Tuning a nanobody against a family 2 glycosyltransferase

The surface this nanobody covers takes in a largely nonpolar helix, an exposed strand and neighboring loops, including the start of the chain. It belongs to a glycosyltransferase family 2 protein from Verrucomicrobiae, of which the sequence here may be a single domain.

Target: MLQGKRIAVVMPAYWAEKTVAKTYNAIPKDIVDHIILVDDCSKDNTVEAAKALGIETYRNETNLNYGGNVKRCLQKGLDAGADILILLHPDFQYTPKLIPAMSAMLATDEYDVCLASRTSGKGALSGGMPIWRFVANWGLTTFMDFCFGVHHTEYHTGYRAYSRKVLEEVDFHALADDFIFDNEMFIAALKNGSNTCEVTCPTSYEDDASSIPFSKALRYGIQCVKISLKFVGWRIAGRPSGK

Starting nanobody: EVQLVESGGGLVQPGGSLRLSCAASGRTGSTYFSAWYRQAPGKGRELVAGISIRGKTVYADSVKGRFTISRDNAKNTLYLQMNSLRPEDTAVYYCVALYEVSPSLDDNSVKLQMYWGQGTLVTVSS

This is the structural model for those sequences.
């Protein structure tokens, strides 16, 4: 609990048997009131590993996709009475050490969305990412910044904090079930006049053991362009209510 | 280059008081959020108190009512007044500042870079 606000860490898990313990052990337990994991129908020992750590654990009966599992996590955190929800993937790509800073930013009531960033540059290129992919991602991020009128580096992060207020104002269950969910949630928050922040952490993370296929990465990029242009159209039309 | 230097740590008896200071030097952009973290032996770093650019304060429940965070913008200095100290307050205390990286195109958003000080030791022991 921080400043009278209850804090939940919600972990959408998929094939996380090797990383859930490392992620859980790094979570600051002093301010976090609830730690909840929802497994997206993994066929490994993710659920067993989470339960052995004493984590409040749920398993989906079928794979709900990225956004579908995130929605389950967010709802579980709200049902637990959280005022601040930290969405943390148990893949140990991001340090849980940002949880206190993200929680504090929201606990001031000055922000409703906080993004965690790790794109200070060196980790992606030194990890062997092709230069064209790095340039493409940077170009897409710059385009989205321009469309939204904000300056954020990591629209593609799954590591985010949300206030209960913004989660109750946005019908997040109506948003997409795939990877675009996080950006649709971000846009919905902007449309509601929410303030957003991004906190960049010092990076010393391990490689992502899984990567999305090229066709899914391309589709995701096209979706990002579409939602960005839709937002610009919404602003030009005078910011009509009804989304 | 931003540098944060903590001072004011030391040995104090239970029930005593200390005032920590954190001087910021180097680049002097707007500090959107400033905080004190602490790390007790064998534990991770935890947030103690924070203050926003607008003066809104947040406190961990364990220190609320005993500790007071404040900032003097003219001196680029962050303070933590620690009263009614307990043995469980024994830790290395770190100054943290979140500086704006670049101007936002919209008033509704900000991108922040986190900077850490070197830490100052506080020992509460009889």
């Amino acid at each position: 609990m921080l400043q009278g606000k209850r804090i939940a860490v919600v972990m959408p898990a998929y094939w996380a048997e090797k990383t859930v313990a490392k992620t859980y052990n790094a979570i600051p337990k002093d301010i976090v009131d609830h730690i909840i994991l929802v497994d997206d129908c993994s066929k490994d020992n993710t659920v067993e590993a989470a339960k052995a750590l004493g984590i409040e654990t749920y398993r989906n009966e079928t794979n709900l996709n990225y956004g579908g599992n995130v929605k389950r996590c967010l709802q579980k955190g709200l049902d637990a009475g959280a005022d601040i929800l930290i969405l943390l993937h148990p893949d140990f790509q991001y340090t849980p050490k940002l949880i206190p800073a993200m929680s504090a930013m929201l606990a001031t009531d000055e922000y409703d969305v906080c993004l965690a960033s790790r794109t200070s540059g060196k980790g992606a290129l030194s990890g062997g990412m092709p230069i064209w992919r790095f340039v493409a991602n940077w170009g897409l991020t710059t385009f989205m910044d321009f469309c939204f009128g904000v300056h954020h580096t990591e629209y593609h992060t799954g590591y985010r904090a949300y206030s209960r207020k913004v989660l109750e104002e946005v019908d997040f269950h109506a948003l997409a079930d795939d990877f675009i969910f996080d950006n649709e949630m971000f846009i919905a928050a902007l449309k509601n006049g929410s303030n957003t922040c991004e906190v960049t952490c010092p990076t010393s993370y391990e490689d992502d053991a899984s990567s999305i296929p090229f066709s899914k990465a391309l589709r995701y990029g096209i979706q990002c362009v579409k939602i960005s242009l839709k937002f610009v159209g919404w602003r030009i039309a005078g910011r009509p209510s009804g989304k | 280059e931003v540098q944060l230097v903590e001072s004011g740590g030391g040995l104090v008896q239970p029930g005593g008081s200390l005032r920590l200071s954190c001087a910021a030097s180097g680049r002097t952009g707007s500090t959107y959020f400033s905080a004190w973290y602490r790390q007790a032996p064998g534990k991770g770093r935890e947030l103690v108190a924070g203050i926003s650019i607008r003066g809104k304060t947040v406190y961990a429940d364990s220190v609320k009512g005993r500790f007071t965070i404040s900032r003097d913008n003219a001196k680029n200095t962050l303070y933590l007044q620690m009263n009614s100290l307990r043995p469980e307050d024994t830790a290395v205390y770190y100054c943290v500042a979140l500086y704006e990286v670049s101007p936002s195109l919209d008033d509704n958003s900000v991108k922040l870079q986190m900077y850490w000080g070197q830490g100052t030791l506080v020992t509460v022991s009889s």

Residues are numbered sequentially along each chain, not by an antibody scheme. At the outset, binder F33, Y37, V58 and L98 rest on the target helix between P100 and T108, and CDR2 meets target E110 just beyond it. CDR3 pairs its backbone with the target strand at T196, E198 and T200.

All structures and outcomes here are computed rather than measured, with each effect coming from a comparison of predicted interfaces. Every step mutates the incumbent, the best binder so far, and is judged against it.

What does K111→S do in CDR3?

Result: A predicted gain, and this design becomes the incumbent. The lysine hydrogen-bonds to target T153 and lies against E198, while serine gives up T153 and hydrogen-bonds to E198 directly. A short polar side chain may fit better beside the paired strands.

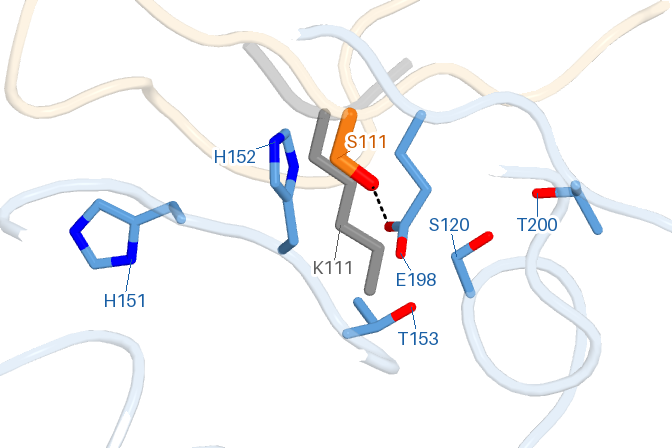
K111→S is shown near target T153, E198 and T200, with the old side chain gray, the new one orange and target residues blue. Each close-up shows one of several predicted models, with close polar atoms joined by dashes; the text follows the consensus of the predictions, so the two can differ.

How does S52→Y fare in CDR2?

Result: It is expected to hurt badly, so S52 stays. Serine hydrogen-bonds to target E110, whereas the tyrosine variant cannot be placed reliably on the target. The ring may be too bulky for this spot.

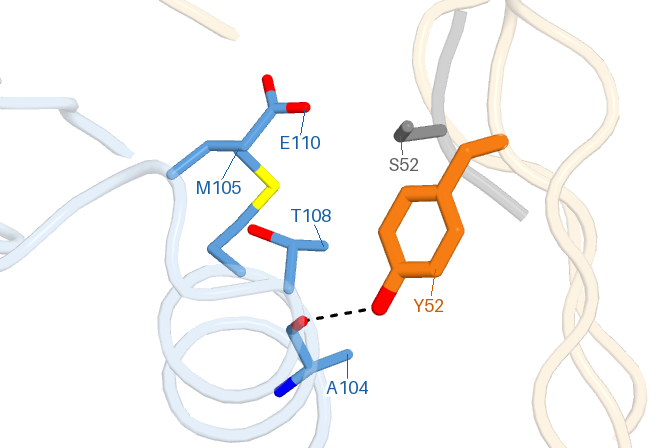
S52→Y is shown with target A104, M105, T108 and E110.

What comes of Y32→D/V110→W, in CDR1 and CDR3?

Result: A large predicted loss, and neither mutation is kept. D32 turns a glancing contact with target Y111 into a hydrogen bond. W110 retains valine's packing against target Y111 and C197 and its backbone bonds to the strand. Elsewhere, binder K56, Y59 and D61 lose contacts with target E110, Q3 and M1, respectively. Accommodating tryptophan might tilt the binder, but the step does not separate the mutations.

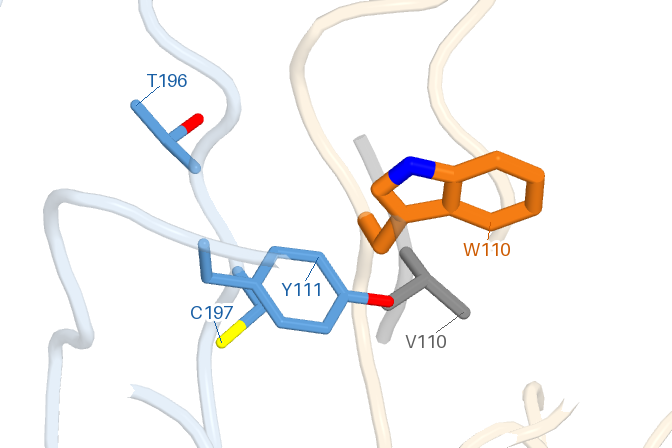
V110→W appears beside target Y111, T196 and C197.

What about proline at position 52, S52→P?

Result: The predicted loss is large, and the incumbent stands. Proline lacks serine's hydrogen bond to target E110 and only brushes Q3 and T108. Contacts along the helix rearrange, binder E46 and L47 leave target D30 and L2, and binder R45 nears the similarly charged target K97. Together with the tyrosine variant, this suggests that position 52 needs a small hydrogen-bonding side chain.

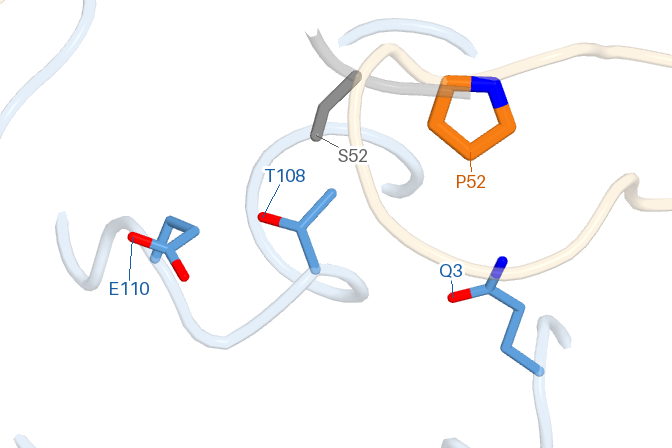
S52→P is drawn with target Q3, T108 and E110.

How does K56→R affect CDR2?

Result: This mutation is expected to hurt greatly and is dropped. Like lysine, arginine lies against target T108 and E110, and it adds a hydrogen bond to the T108 backbone. Binder L98 gains contact with target M105, while binder D61 loses target M1. These changes do not readily explain so large an effect.

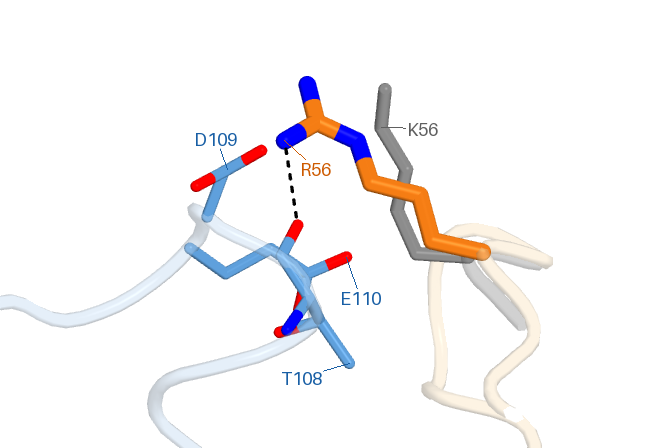
K56→R is shown near target T108, D109 and E110.

What happens with K56→S/N108→R, in CDR2 and CDR3?

Result: The pair is expected to help, and both join S111 in the incumbent. S56 still touches target T108 and replaces lysine's packing against E110 with a hydrogen bond. R108 keeps asparagine's backbone pairing with target T196, bonds to the L190 backbone and leans on N195, despite the positive R239 nearby. Binder L105 loses contact with target H151. The added hydrogen bonding may outweigh these costs, though neither mutation can be credited alone.

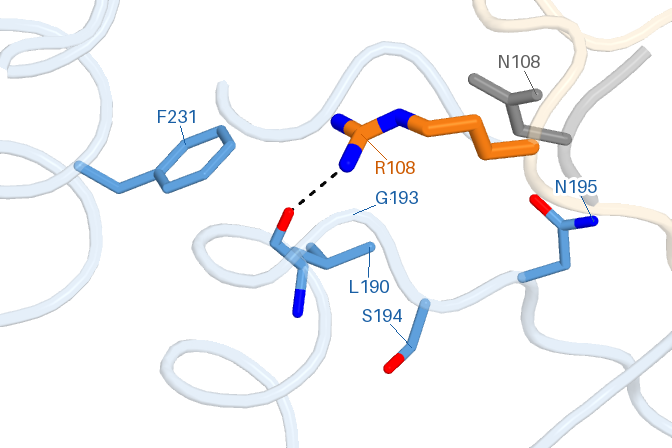
N108→R appears among target L190, G193, S194 and N195.

Where does R54→Y/L105→H lead?

Result: To a large predicted loss, leaving the incumbent in place. In CDR2, R54 lies against target E110, and in CDR3, L105 rests on target G149. The variant has no dependable binding arrangement to compare. Removing a positive charge beside E110 could be costly, but the histidine could also be responsible.

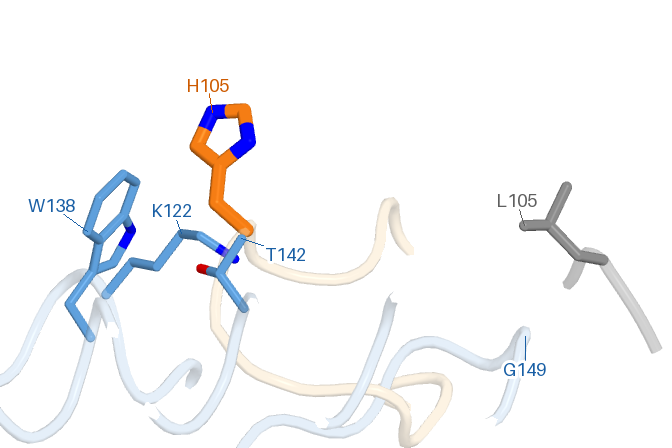
L105→H is overlaid on the earlier design's pose, with target W138, T142 and G149.

What is the effect of S102→R in CDR3?

Result: It is expected to hurt substantially and is not adopted. Serine grazes target H151, while arginine finds no lasting partner. The binder shifts, losing the backbone bond from D106 to target G149, the packing of R108 against target N195 and the bond from S109 to target T196. In this version of the loop, arginine seems to unsettle its neighbors.

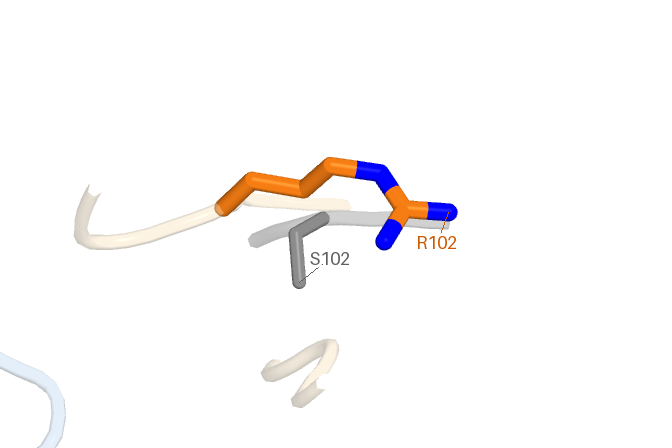
S102→R is shown with the old binder laid onto the new pose and no target residue close enough to draw.

And S104→N, a little farther along the loop?

Result: A large predicted loss, so S104 remains. Serine only skims target G149 and V150, whereas asparagine presses against V150 and H151 and bonds to the H151 backbone. Binder F33, however, loses target T108. The richer local contacts do not explain the outcome, although they may come at the expense of the fit on the helix.

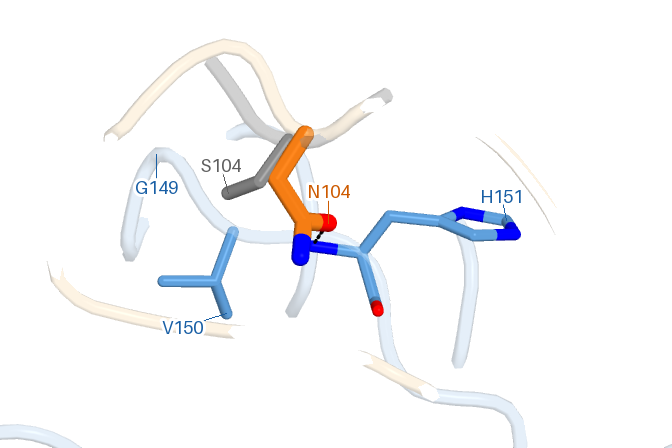
S104→N is drawn beside target G149, V150 and H151.

How does CDR3 take S102→Y/D106→W/R108→N?

Result: The combination is expected to hurt severely and is discarded. Y102 makes fuller contact with target H151 than serine does. W106 lies against target G149 and V150 but lacks aspartate's backbone bond to G149. N108 keeps the pairing with target T196 while giving up L190 and N195, and binder F33 leaves target T108. The aromatic packing may not repay what is lost, but no single mutation can be blamed.

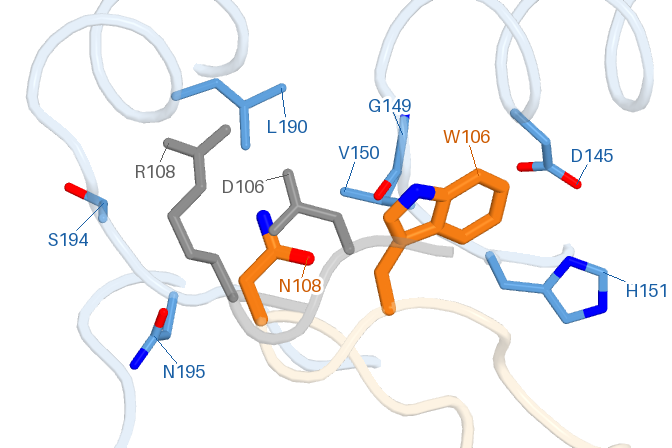
R108→N/D106→W is shown with target G149, V150, L190 and N195.

What does S102→Y/S109→I bring?

Result: A large predicted loss, with no change of incumbent. S102 lightly touches target H151, and S109 sits against target V150 while hydrogen-bonding to T196. The variant's placement is too uncertain to read contacts from. Isoleucine has no hydroxyl to offer T196, which is one possible cause.

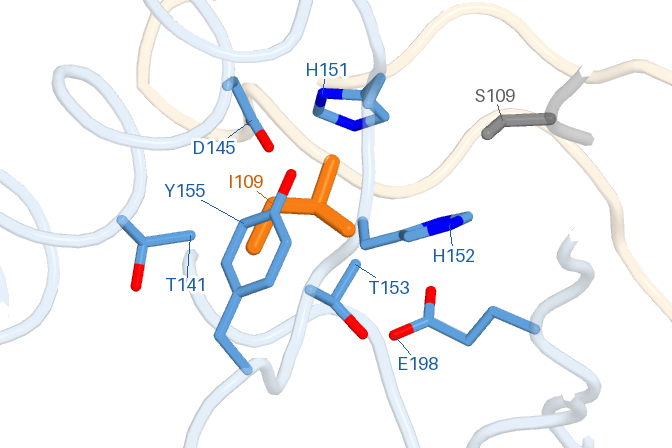
S109→I is laid onto the earlier design's pose, near target D145, H151, H152 and T153.

What if the only mutation is S109→T?

Result: It is expected to hurt a great deal, and serine is retained. Threonine keeps the contact with target V150 but loses the hydrogen bond to T196, despite having a hydroxyl of its own. Its extra methyl group probably interferes with the geometry that bond requires.

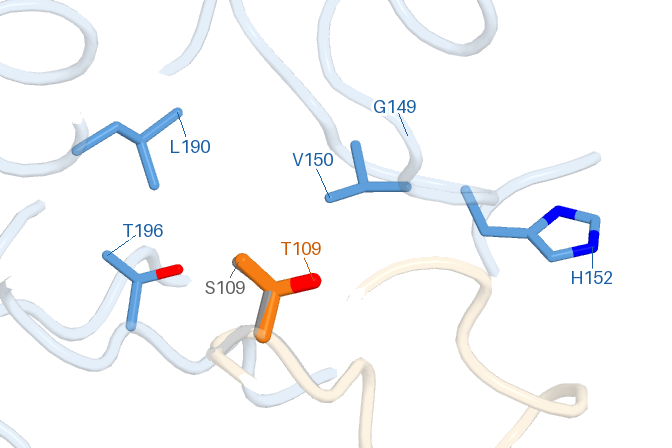
S109→T appears with target V150, H152 and T196.

How do S52→R/S109→I behave together?

Result: They give a large predicted loss and are set aside. The serines hydrogen-bond to target E110 and T196, respectively, and with both replaced no trustworthy complex emerges. Arginine complements E110 in charge, yet the outcome fits the idea that these positions have little room. Their separate shares are unknown.

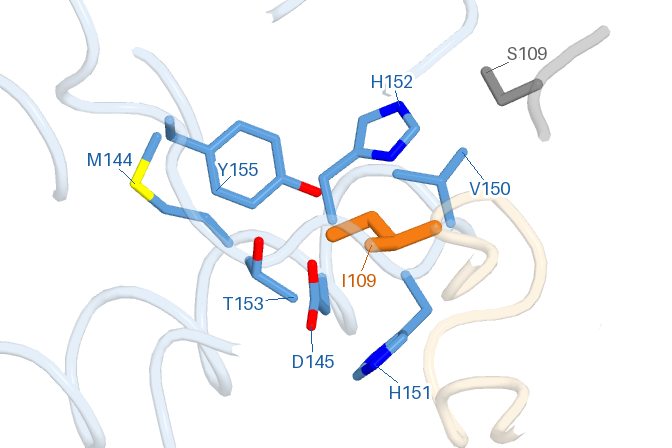
S109→I is superimposed on the earlier design's pose, with target M144, D145, V150 and H152.

What follows from a pair of aspartates, R54→D/S109→D?

Result: The predicted loss is large, so the incumbent carries on. R54 contacts target E110 and S109 contacts target V150 and T196, but where their replacements sit is unresolved. Repulsion between D54 and target E110 is plausible, as is a penalty for burying a charge at binder position 109.

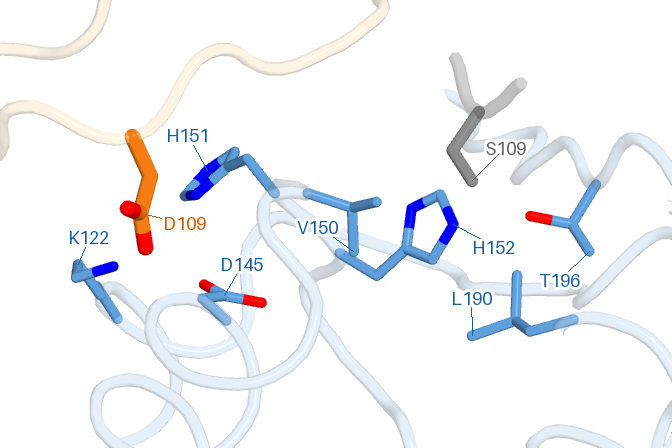
S109→D is placed on the earlier design's pose, beside target D145, V150 and T196.

What happens with T31→I/S102→R/L105→P, in CDR1 and CDR3?

Result: A predicted gain, and all three enter the incumbent. Position 31 has no stable target contact before or after. R102 trades serine's faint touch on target H151 for a salt bridge with D145. P105 gives up leucine's contact with target G149 and just grazes H151, and binder D106 loses its backbone bond to G149. Since S102→R alone is expected to hurt, its companions matter. Proline may reshape the loop so that arginine reaches D145, though a role for I31 is not excluded.

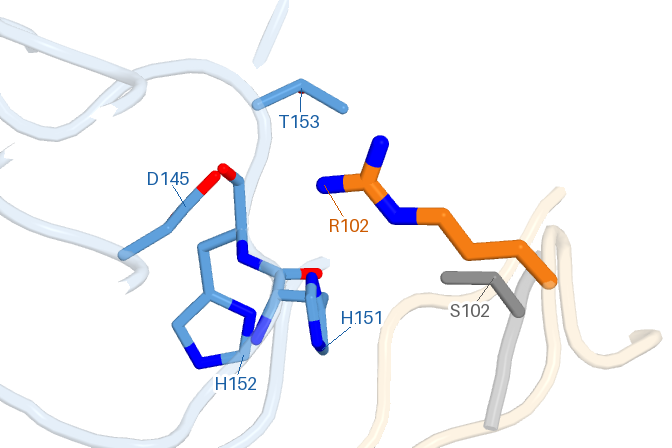
S102→R is shown with target D145, H151, H152 and T153.

The best design overall carries T31→I/K56→S/S102→R/L105→P/N108→R/K111→S. It is a large predicted gain over the start, and its interface is modelled with confidence.

Final nanobody: EVQLVESGGGLVQPGGSLRLSCAASGRTGSIYFSAWYRQAPGKGRELVAGISIRGSTVYADSVKGRFTISRDNAKNTLYLQMNSLRPEDTAVYYCVALYEVRPSPDDRSVSLQMYWGQGTLVTVSS

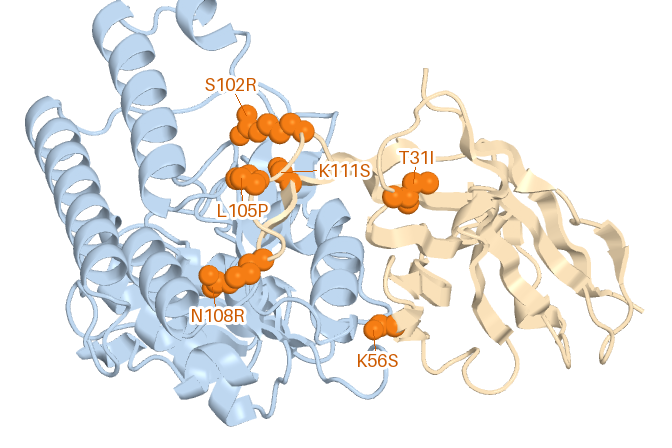
The whole final complex has the target in pale blue, the binder in pale orange and the side chains that differ from the start as orange spheres.

What does this target want from a binder?

The predictions favor nonpolar side chains on the target helix, supplied by binder F33, V58, L98 and L112, and backbone pairing with the target strand through binder positions 108, 110 and 112. Binder Y59 and D61 hold the start of the target chain. Small hydrogen-bonding side chains suit the polar sites, with serine at 52 for target E110, at 109 for T196 and at 111 for E198. Other preferences are supported only in combination: S56 with R108, and R102, reaching target D145, with I31 and P105.

The predictions disfavor tyrosine or proline at binder position 52, arginine at 56, asparagine at 104, arginine alone at 102 and even threonine at 109. Combinations that replace R54 or put tryptophan at 106 or 110 are also expected to hurt. Extra local contact is no guarantee of tighter predicted binding, so each mutation is best judged across the whole interface.